Designing a minibinder for the polymeric-immunoglobulin receptor

This site on the polymeric-immunoglobulin receptor mixes charged side chains, hydroxyl groups and nonpolar residues, many of them on loops. A binder must fit this uneven surface and compensate for the water it strips from polar groups. All structures and outcomes here are computed predictions, untested by experiment.

Target sequence: KSPIFGPEEVNSVEGNSVSITCYYPPTSVNRHTRKYWCRQGARGGCITLISSEGYVSSKYAGRANLTNFPENGTFVVNIAQLSQDDSGRYKCGLGINSRGLSFDVSLEVLEHHHHHH

Starting binder sequence: ENYENLSEEELEELKDEFKAKLKQKGKDLYEEYKEALEYADSEEDREEALRMFLHDAKGSGLKYLKRVEKYPELYKALKEVYEEFLKEIKEMVQ

Predicted starting complex, target first:
Amino acid sequence: KSPIFGPEEVNSVEGNSVSITCYYPPTSVNRHTRKYWCRQGARGGCITLISSEGYVSSKYAGRANLTNFPENGTFVVNIAQLSQDDSGRYKCGLGINSRGLSFDVSLEVLEHHHHHH
Amino acid sequence: ENYENLSEEELEELKDEFKAKLKQKGKDLYEEYKEALEYADSEEDREEALRMFLHDAKGSGLKYLKRVEKYPELYKALKEVYEEFLKEIKEMVQ
Repeated sequence: KSPIFGPEEVNSVEGNSVSITCYYPPTSVNRHTRKYWCRQGARGGCITLISSEGYVSSKYAGRANLTNFPENGTFVVNIAQLSQDDSGRYKCGLGINSRGLSFDVSLEVLEHHHHHH
Repeated sequence: ENYENLSEEELEELKDEFKAKLKQKGKDLYEEYKEALEYADSEEDREEALRMFLHDAKGSGLKYLKRVEKYPELYKALKEVYEEFLKEIKEMVQ
């Protein structure tokens, strides 16, 4: 069981924004350890989309940020201009994607037009 | 720490220490890169893995360089170490 905690499931609609808050024990080490948000692949693994080290994937350029709040032991990933392609399984975590502490987050983005008629 | 009036020996020690820290950081970053390649499902995934590796490597050691910026001789020496590190990083991914 991971000491990292966040939302298990997040639902949104195309064009909207989402904020994902992930919590970690605010030890000195954890406050300074790399924070990341990565997308899980079909065969395993998790490819980082944004990190506290300043990396932002080209898929997120201009529409996402990651902010660490070490006093509260949290970090927040904001993603704007959501599309259905953003739907997927993710992790938020500390350290290295393959060996660090993480929490699984499922994001589902629905079409904004499905309510018609 | 006060970096004024460093002896040749003290300067060399700081250079060696920085070089070792960068080398260890580069090894850690390279392992993450290789794992990302192992799980990549597309050429796009492989390109993102490389971009992240280079981004994180380029960022390594910059806080220390900034902290010593006001000591010109130390800064120049450490900048040389940093630039050699970047050459090694580029060679690792050819």

The 94-residue binder meets the target mainly through its first two helices. Each round makes substitutions in the parent, the best design so far, and is judged against it.

1. What does E31Q/E32A do in helix 1, where Glu31 forms a salt bridge with target Arg99 and Glu32 rests against target Ile96 and Asn97? The pair comes out far ahead in the prediction and becomes the parent. Gln31 and Ala32 only graze the target, while binder Leu29 gains contact with target Arg34, and binder Asp56 with target Ser51 and Glu53. Removing a charge beside nonpolar Ile96 may help, but neither substitution is tested alone.

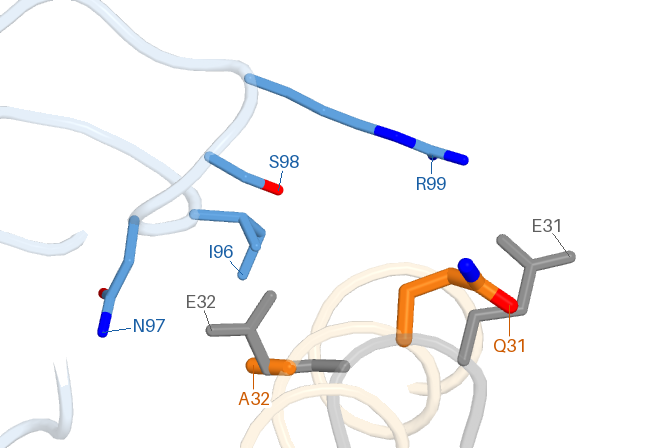
E31Q/E32A is shown near target Ile96, Asn97 and Arg99, with old side chains gray, new ones orange and target residues blue. Dashes in these pictures mark polar contacts in a single prediction; only those that persist from model to model count as bonds in the text.

2. How does A36L/Y39F fare, given that Ala36 brushes target Ile47 and Tyr39 lies along target Arg43, Gly44 and Gly45? The calculation strongly disfavors it. Leu36 meets target Cys46 and Ile47, but Phe39 lacks the former backbone hydrogen bond with Arg43, and binder Glu48 loses its bonds to target Ser58. The added bulk may disturb how the helices sit.

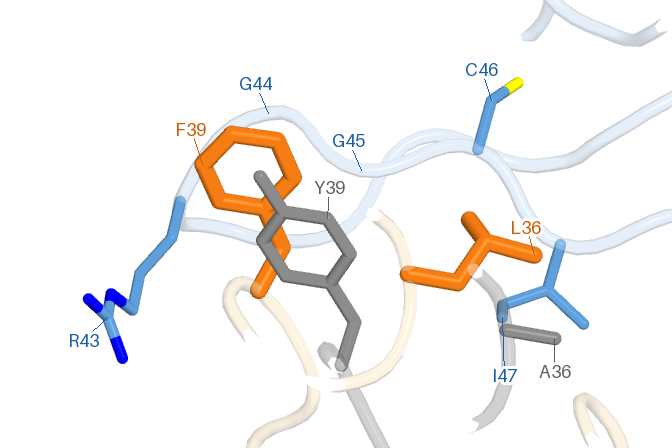
A36L/Y39F is shown beside target Arg43 through Ile47.

3. What follows from M52D in helix 2, where methionine sits against target Thr48 and Tyr55? It is expected to hurt badly. No reliable binding arrangement emerges, probably because a short, charged side chain is costly to bury where a flexible nonpolar one fits.

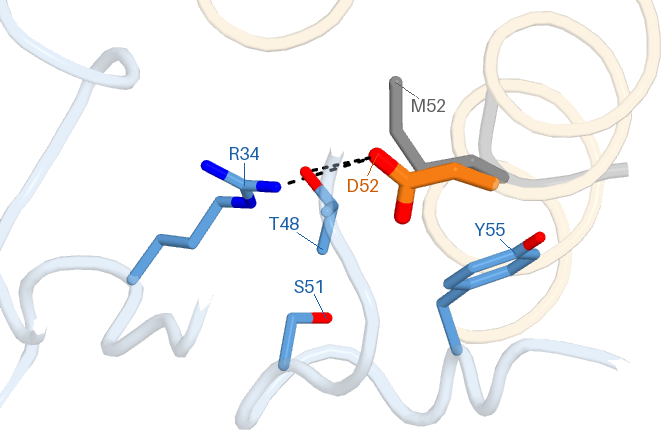
M52D is shown among target Arg34, Thr48, Ser51 and Tyr55.

4. What about E38R/D56T? Glu38 grazes target Arg43, while Asp56 pairs with target Arg34 and hydrogen-bonds to target Ser51 and the Tyr55 backbone. The variant falls far behind in the prediction and cannot be placed with confidence. Losing the aspartate's network could be responsible, as could repulsion between the new arginine and Arg43.

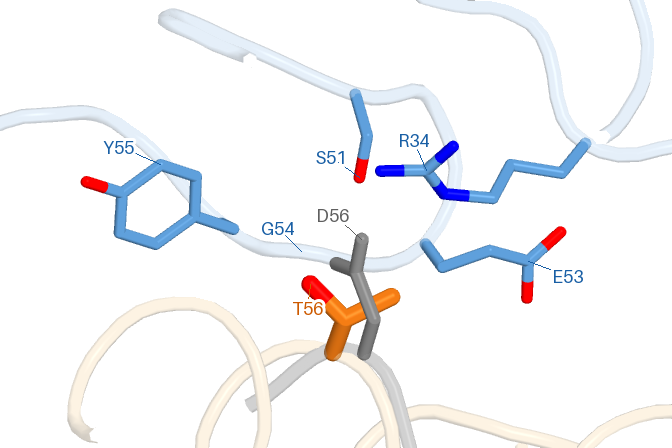
D56T is laid onto the parent's pose near target Arg34, Ser51 and Tyr55.

5. How does E35F/E48D compare, when Glu35 hydrogen-bonds to target Ser98 and Glu48 to target Tyr55, Ser57 and Ser58? It is heavily disfavored by the calculation, and its placement is uncertain. Aspartate keeps the charge but may be too short to reach those hydroxyls, although the phenylalanine could also be at fault.

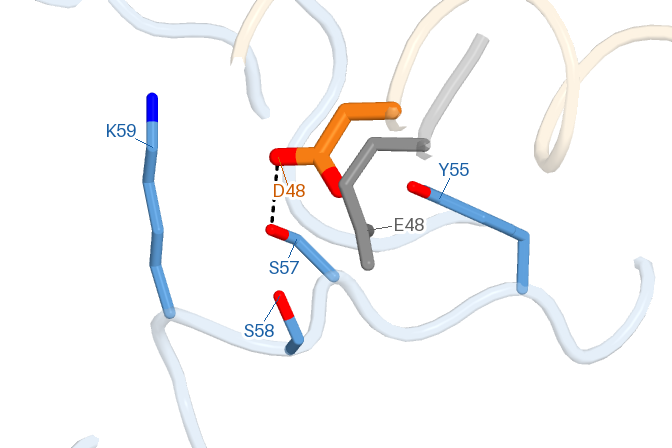
E48D is shown with target Tyr55, Ser57, Ser58 and Lys59.

6. What happens with E35D/Y39D, which replaces the glutamate bonded to target Ser98 and the tyrosine lying along target Arg43 to Gly45? The pair is expected to help and is carried forward. The binder shifts, and Asp39 hydrogen-bonds to the target backbone from Ala42 through Gly45, while Asp35 makes little contact. A small carboxylate plausibly suits the backbone NH groups of this glycine-rich turn.

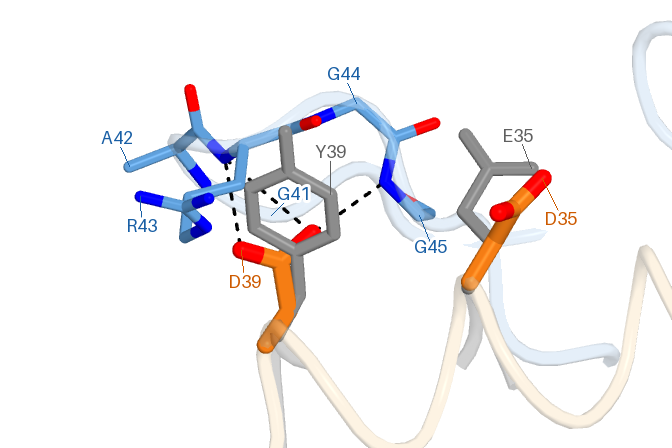
E35D/Y39D is shown by target Gly41 through Gly45, with the old binder laid onto the new pose.

7. What is the effect of E48F, where glutamate touches target Ile47 and hydrogen-bonds to target Tyr55, Ser57 and Ser58? The prediction puts it far behind, with no dependable model of the complex. A phenyl ring cannot replace those hydrogen bonds and may crowd the site.

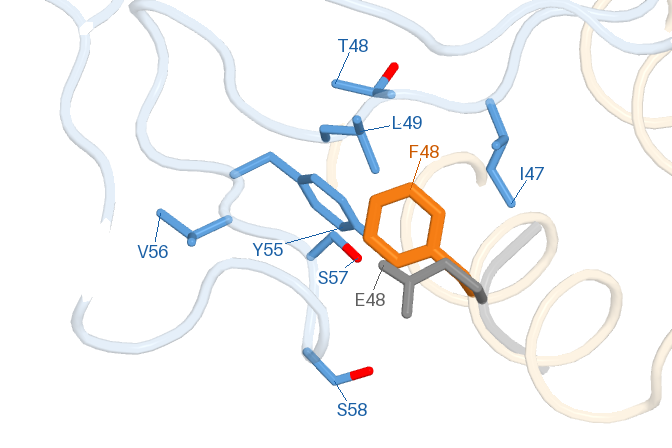
E48F is laid onto the parent's pose near target Ile47, Tyr55, Ser57 and Ser58.

8. Where does R51E/H55Y lead? Both original residues lean on target Tyr55, and His55 also bonds to the backbone of target Glu53. The calculation disfavors the pair. Those contacts survive, but binder Met52 leaves target Tyr55 and binder Glu48 loses hydrogen bonds, so the cost may lie in disturbing neighbors.

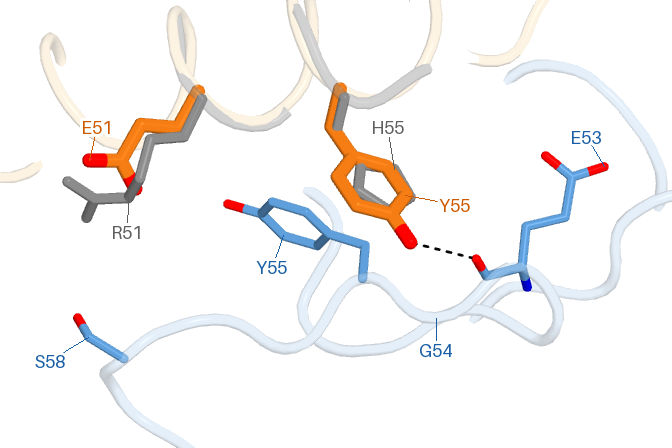
R51E/H55Y is shown near target Glu53, Gly54 and Tyr55.

9. What does E38D/D56F bring, with Glu38 scarcely reaching target Arg43 and Asp56 salt-bridged to target Arg34? It is expected to hurt greatly. The binder shifts and Phe56 lies against target Arg34, Gly95 and Ile96, while Asp38 stays peripheral. The new packing probably cannot repay the lost charge pair.

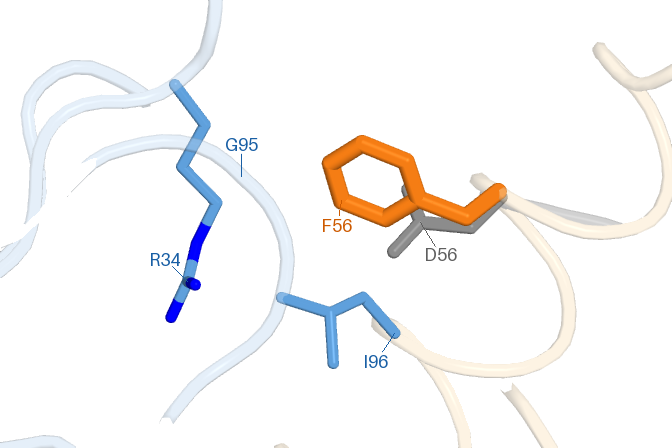
D56F is shown by target Arg34, Gly95 and Ile96, with the old binder laid onto the new pose.

10. What if D39Y restores tyrosine where aspartate bonds to the target backbone from Ala42 through Gly45? This comes out far behind in the prediction. The binder moves, and tyrosine covers the turn but keeps only a backbone bond with target Arg43. Because binder Asp35 stays, this isolates the value of Asp39, which likely lies in its hydrogen bonds.

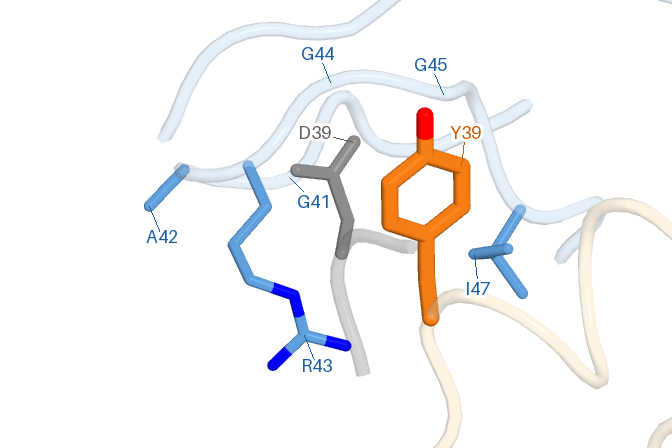
D39Y is shown beside target Gly41 through Gly45 and Ile47.

11. How does R51M perform in place of an arginine resting on target Tyr55? The calculation disfavors it by a wide margin. Methionine hardly reaches the ring, and binder Asp39 loses its bond to target Gly44. Arginine's length and flat, charged tip may suit the tyrosine better.

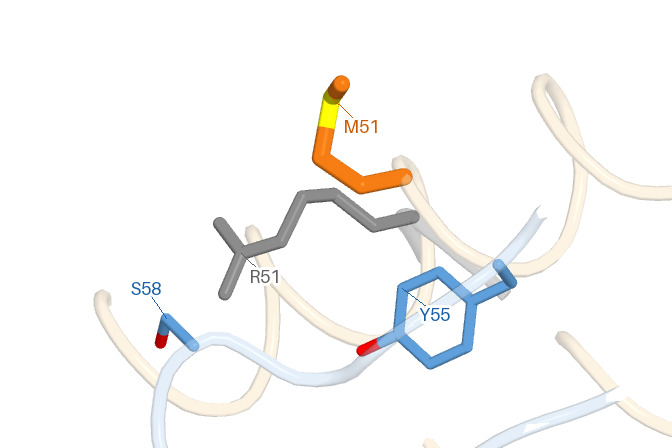
R51M is shown with target Tyr55 and Ser58.

12. What comes of H55V, where histidine touches target Tyr55 and bonds to the backbone of target Glu53? It is favored by the calculation and joins the parent. Valine gives up that bond and nestles against target Gly54 and Tyr55, while binder Ala36 and Asp39 gain contact with target Ile47. A compact nonpolar side chain may seat the helices more comfortably.

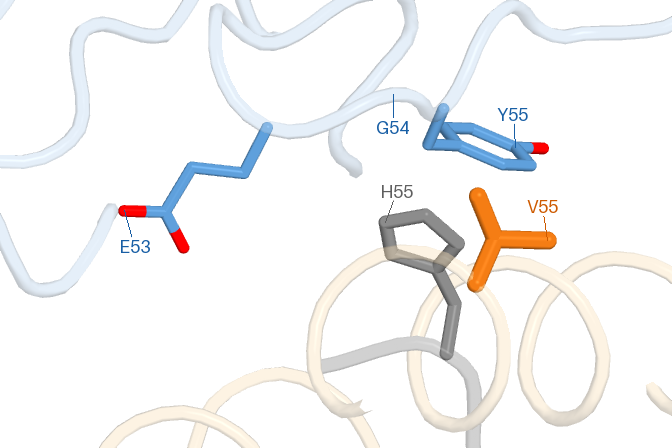
H55V is shown against target Glu53, Gly54 and Tyr55.

13. What does E48Q/R51E do? In this parent, Glu48 hydrogen-bonds to target Tyr55 and Ser58, and Arg51 touches that tyrosine and bonds to the backbone of target Val56. The pair comes out behind in the prediction. Gln48 keeps only a bond to Ser58, and Glu51 only the tyrosine contact, so thinner hydrogen bonding at either position could explain the result.

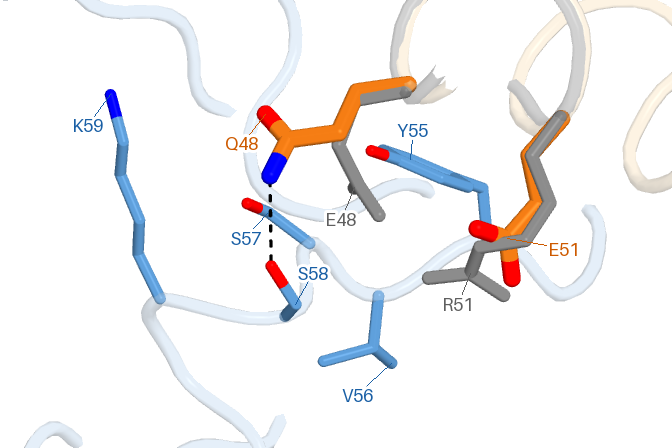
E48Q/R51E is shown along target Tyr55 through Lys59.

14. How is D39R received, where aspartate now bonds to the backbone of target Arg43 and Gly45? It is expected to hurt severely, and no trustworthy placement is found. Arginine cannot accept hydrogen bonds from backbone NH groups with its side chain, and Arg43 may repel it.

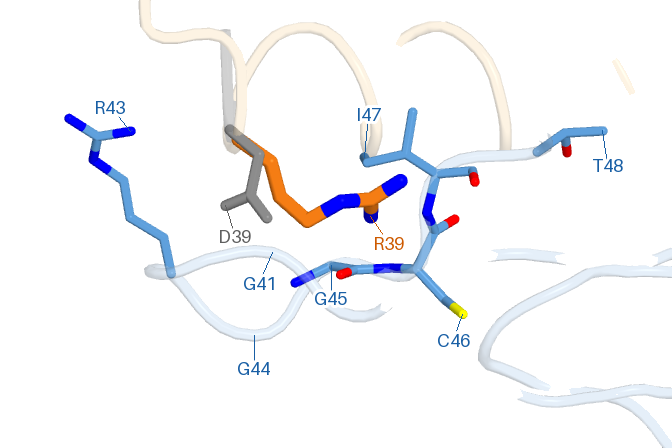
D39R is laid onto the parent's pose near target Gly41, Arg43, Gly44 and Gly45.

15. What about D45Q/E48H, with Asp45 just reaching target Lys59 and Glu48 bonded to target Tyr55 and Ser58? The variant lands far behind in the prediction, its binding geometry unresolved. Removing both acids near the lysine may sacrifice charge attraction as well as hydrogen bonds.

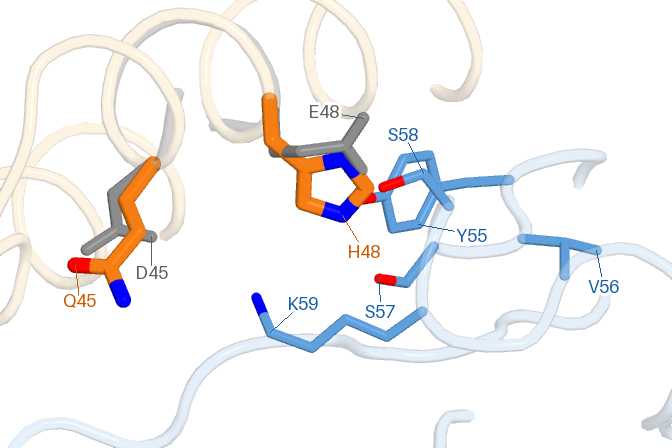
D45Q/E48H is laid onto the parent's pose along target Tyr55 through Lys59.

16. What changes with R51Q, given arginine's contacts with target Tyr55 and the Val56 backbone? The calculation disfavors it. Glutamine loses the backbone bond and only skims the ring, suggesting that polarity without arginine's reach is insufficient.

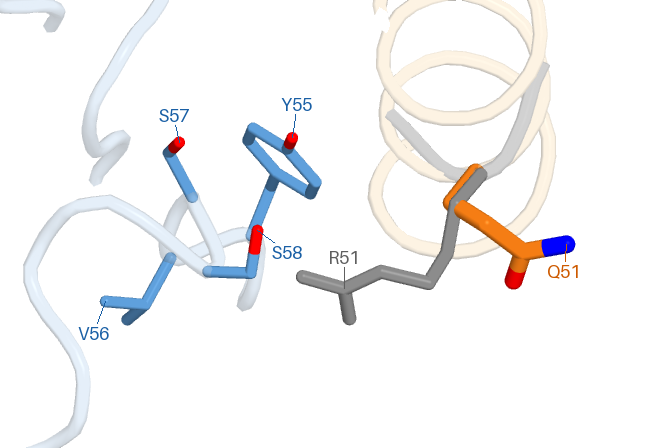
R51Q is shown near target Tyr55 through Ser58.

17. How does A32L fare, where alanine makes only faint contact with target Asn97? It comes out ahead in the prediction and is kept. Leucine fits against target Ile96 and Asn97, and binder Lys63 gains a salt bridge with target Glu53. Leucine probably restores the starting glutamate's packing without its charge.

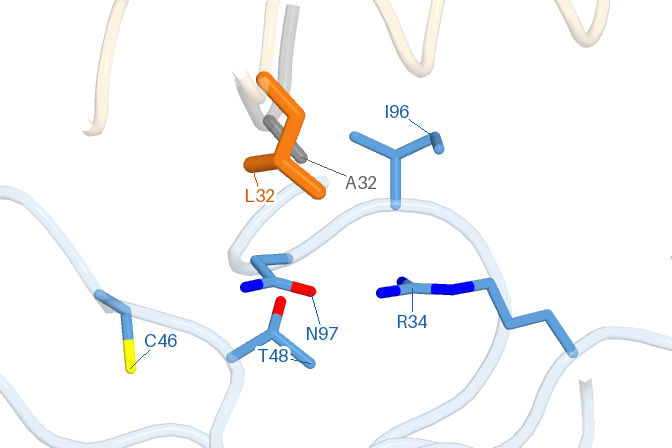
A32L is shown near target Arg34, Ile96 and Asn97.

The best design carries E31Q/E32L/E35D/Y39D/H55V. It comes out far ahead of the start in the prediction, with a confidently modelled interface.

Final binder sequence: ENYENLSEEELEELKDEFKAKLKQKGKDLYQLYKDALEDADSEEDREEALRMFLVDAKGSGLKYLKRVEKYPELYKALKEVYEEFLKEIKEMVQ

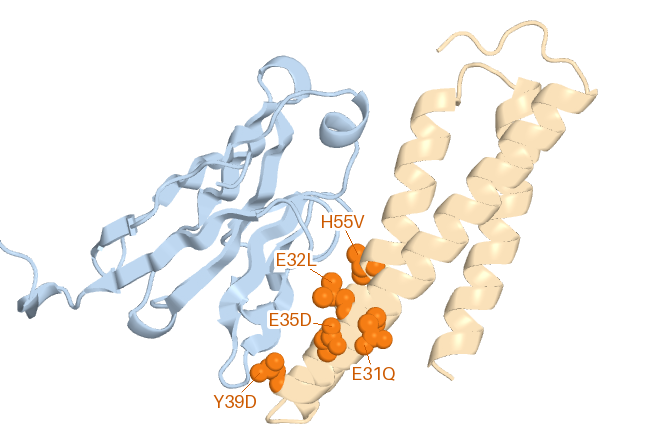
The final complex is shown with the target pale blue, the binder pale orange and side chains that differ from the start as orange spheres.

On binder helix 1, the predictions favor aspartate at 39, bonding to the backbone around target Arg43, and leucine at 32, against target Ile96. Binder Gln31 and Asp35 are carried along without separate evidence of benefit.

On helix 2, they favor a cluster around target Tyr55: glutamate at 48 for hydrogen bonds, arginine at 51 for reach, methionine at 52 for nonpolar packing and compact valine at 55. Binder Asp56, paired with target Arg34, also seems worth keeping, though it is only ever replaced alongside another substitution.

The predictions argue against tyrosine or arginine at 39, phenylalanine at 48, methionine or glutamine at 51, and aspartate at 52. Every pair that replaces binder Glu48 also falls behind. Nonpolar side chains are favored at particular spots, but not in place of the acids that anchor the hydrogen-bond networks.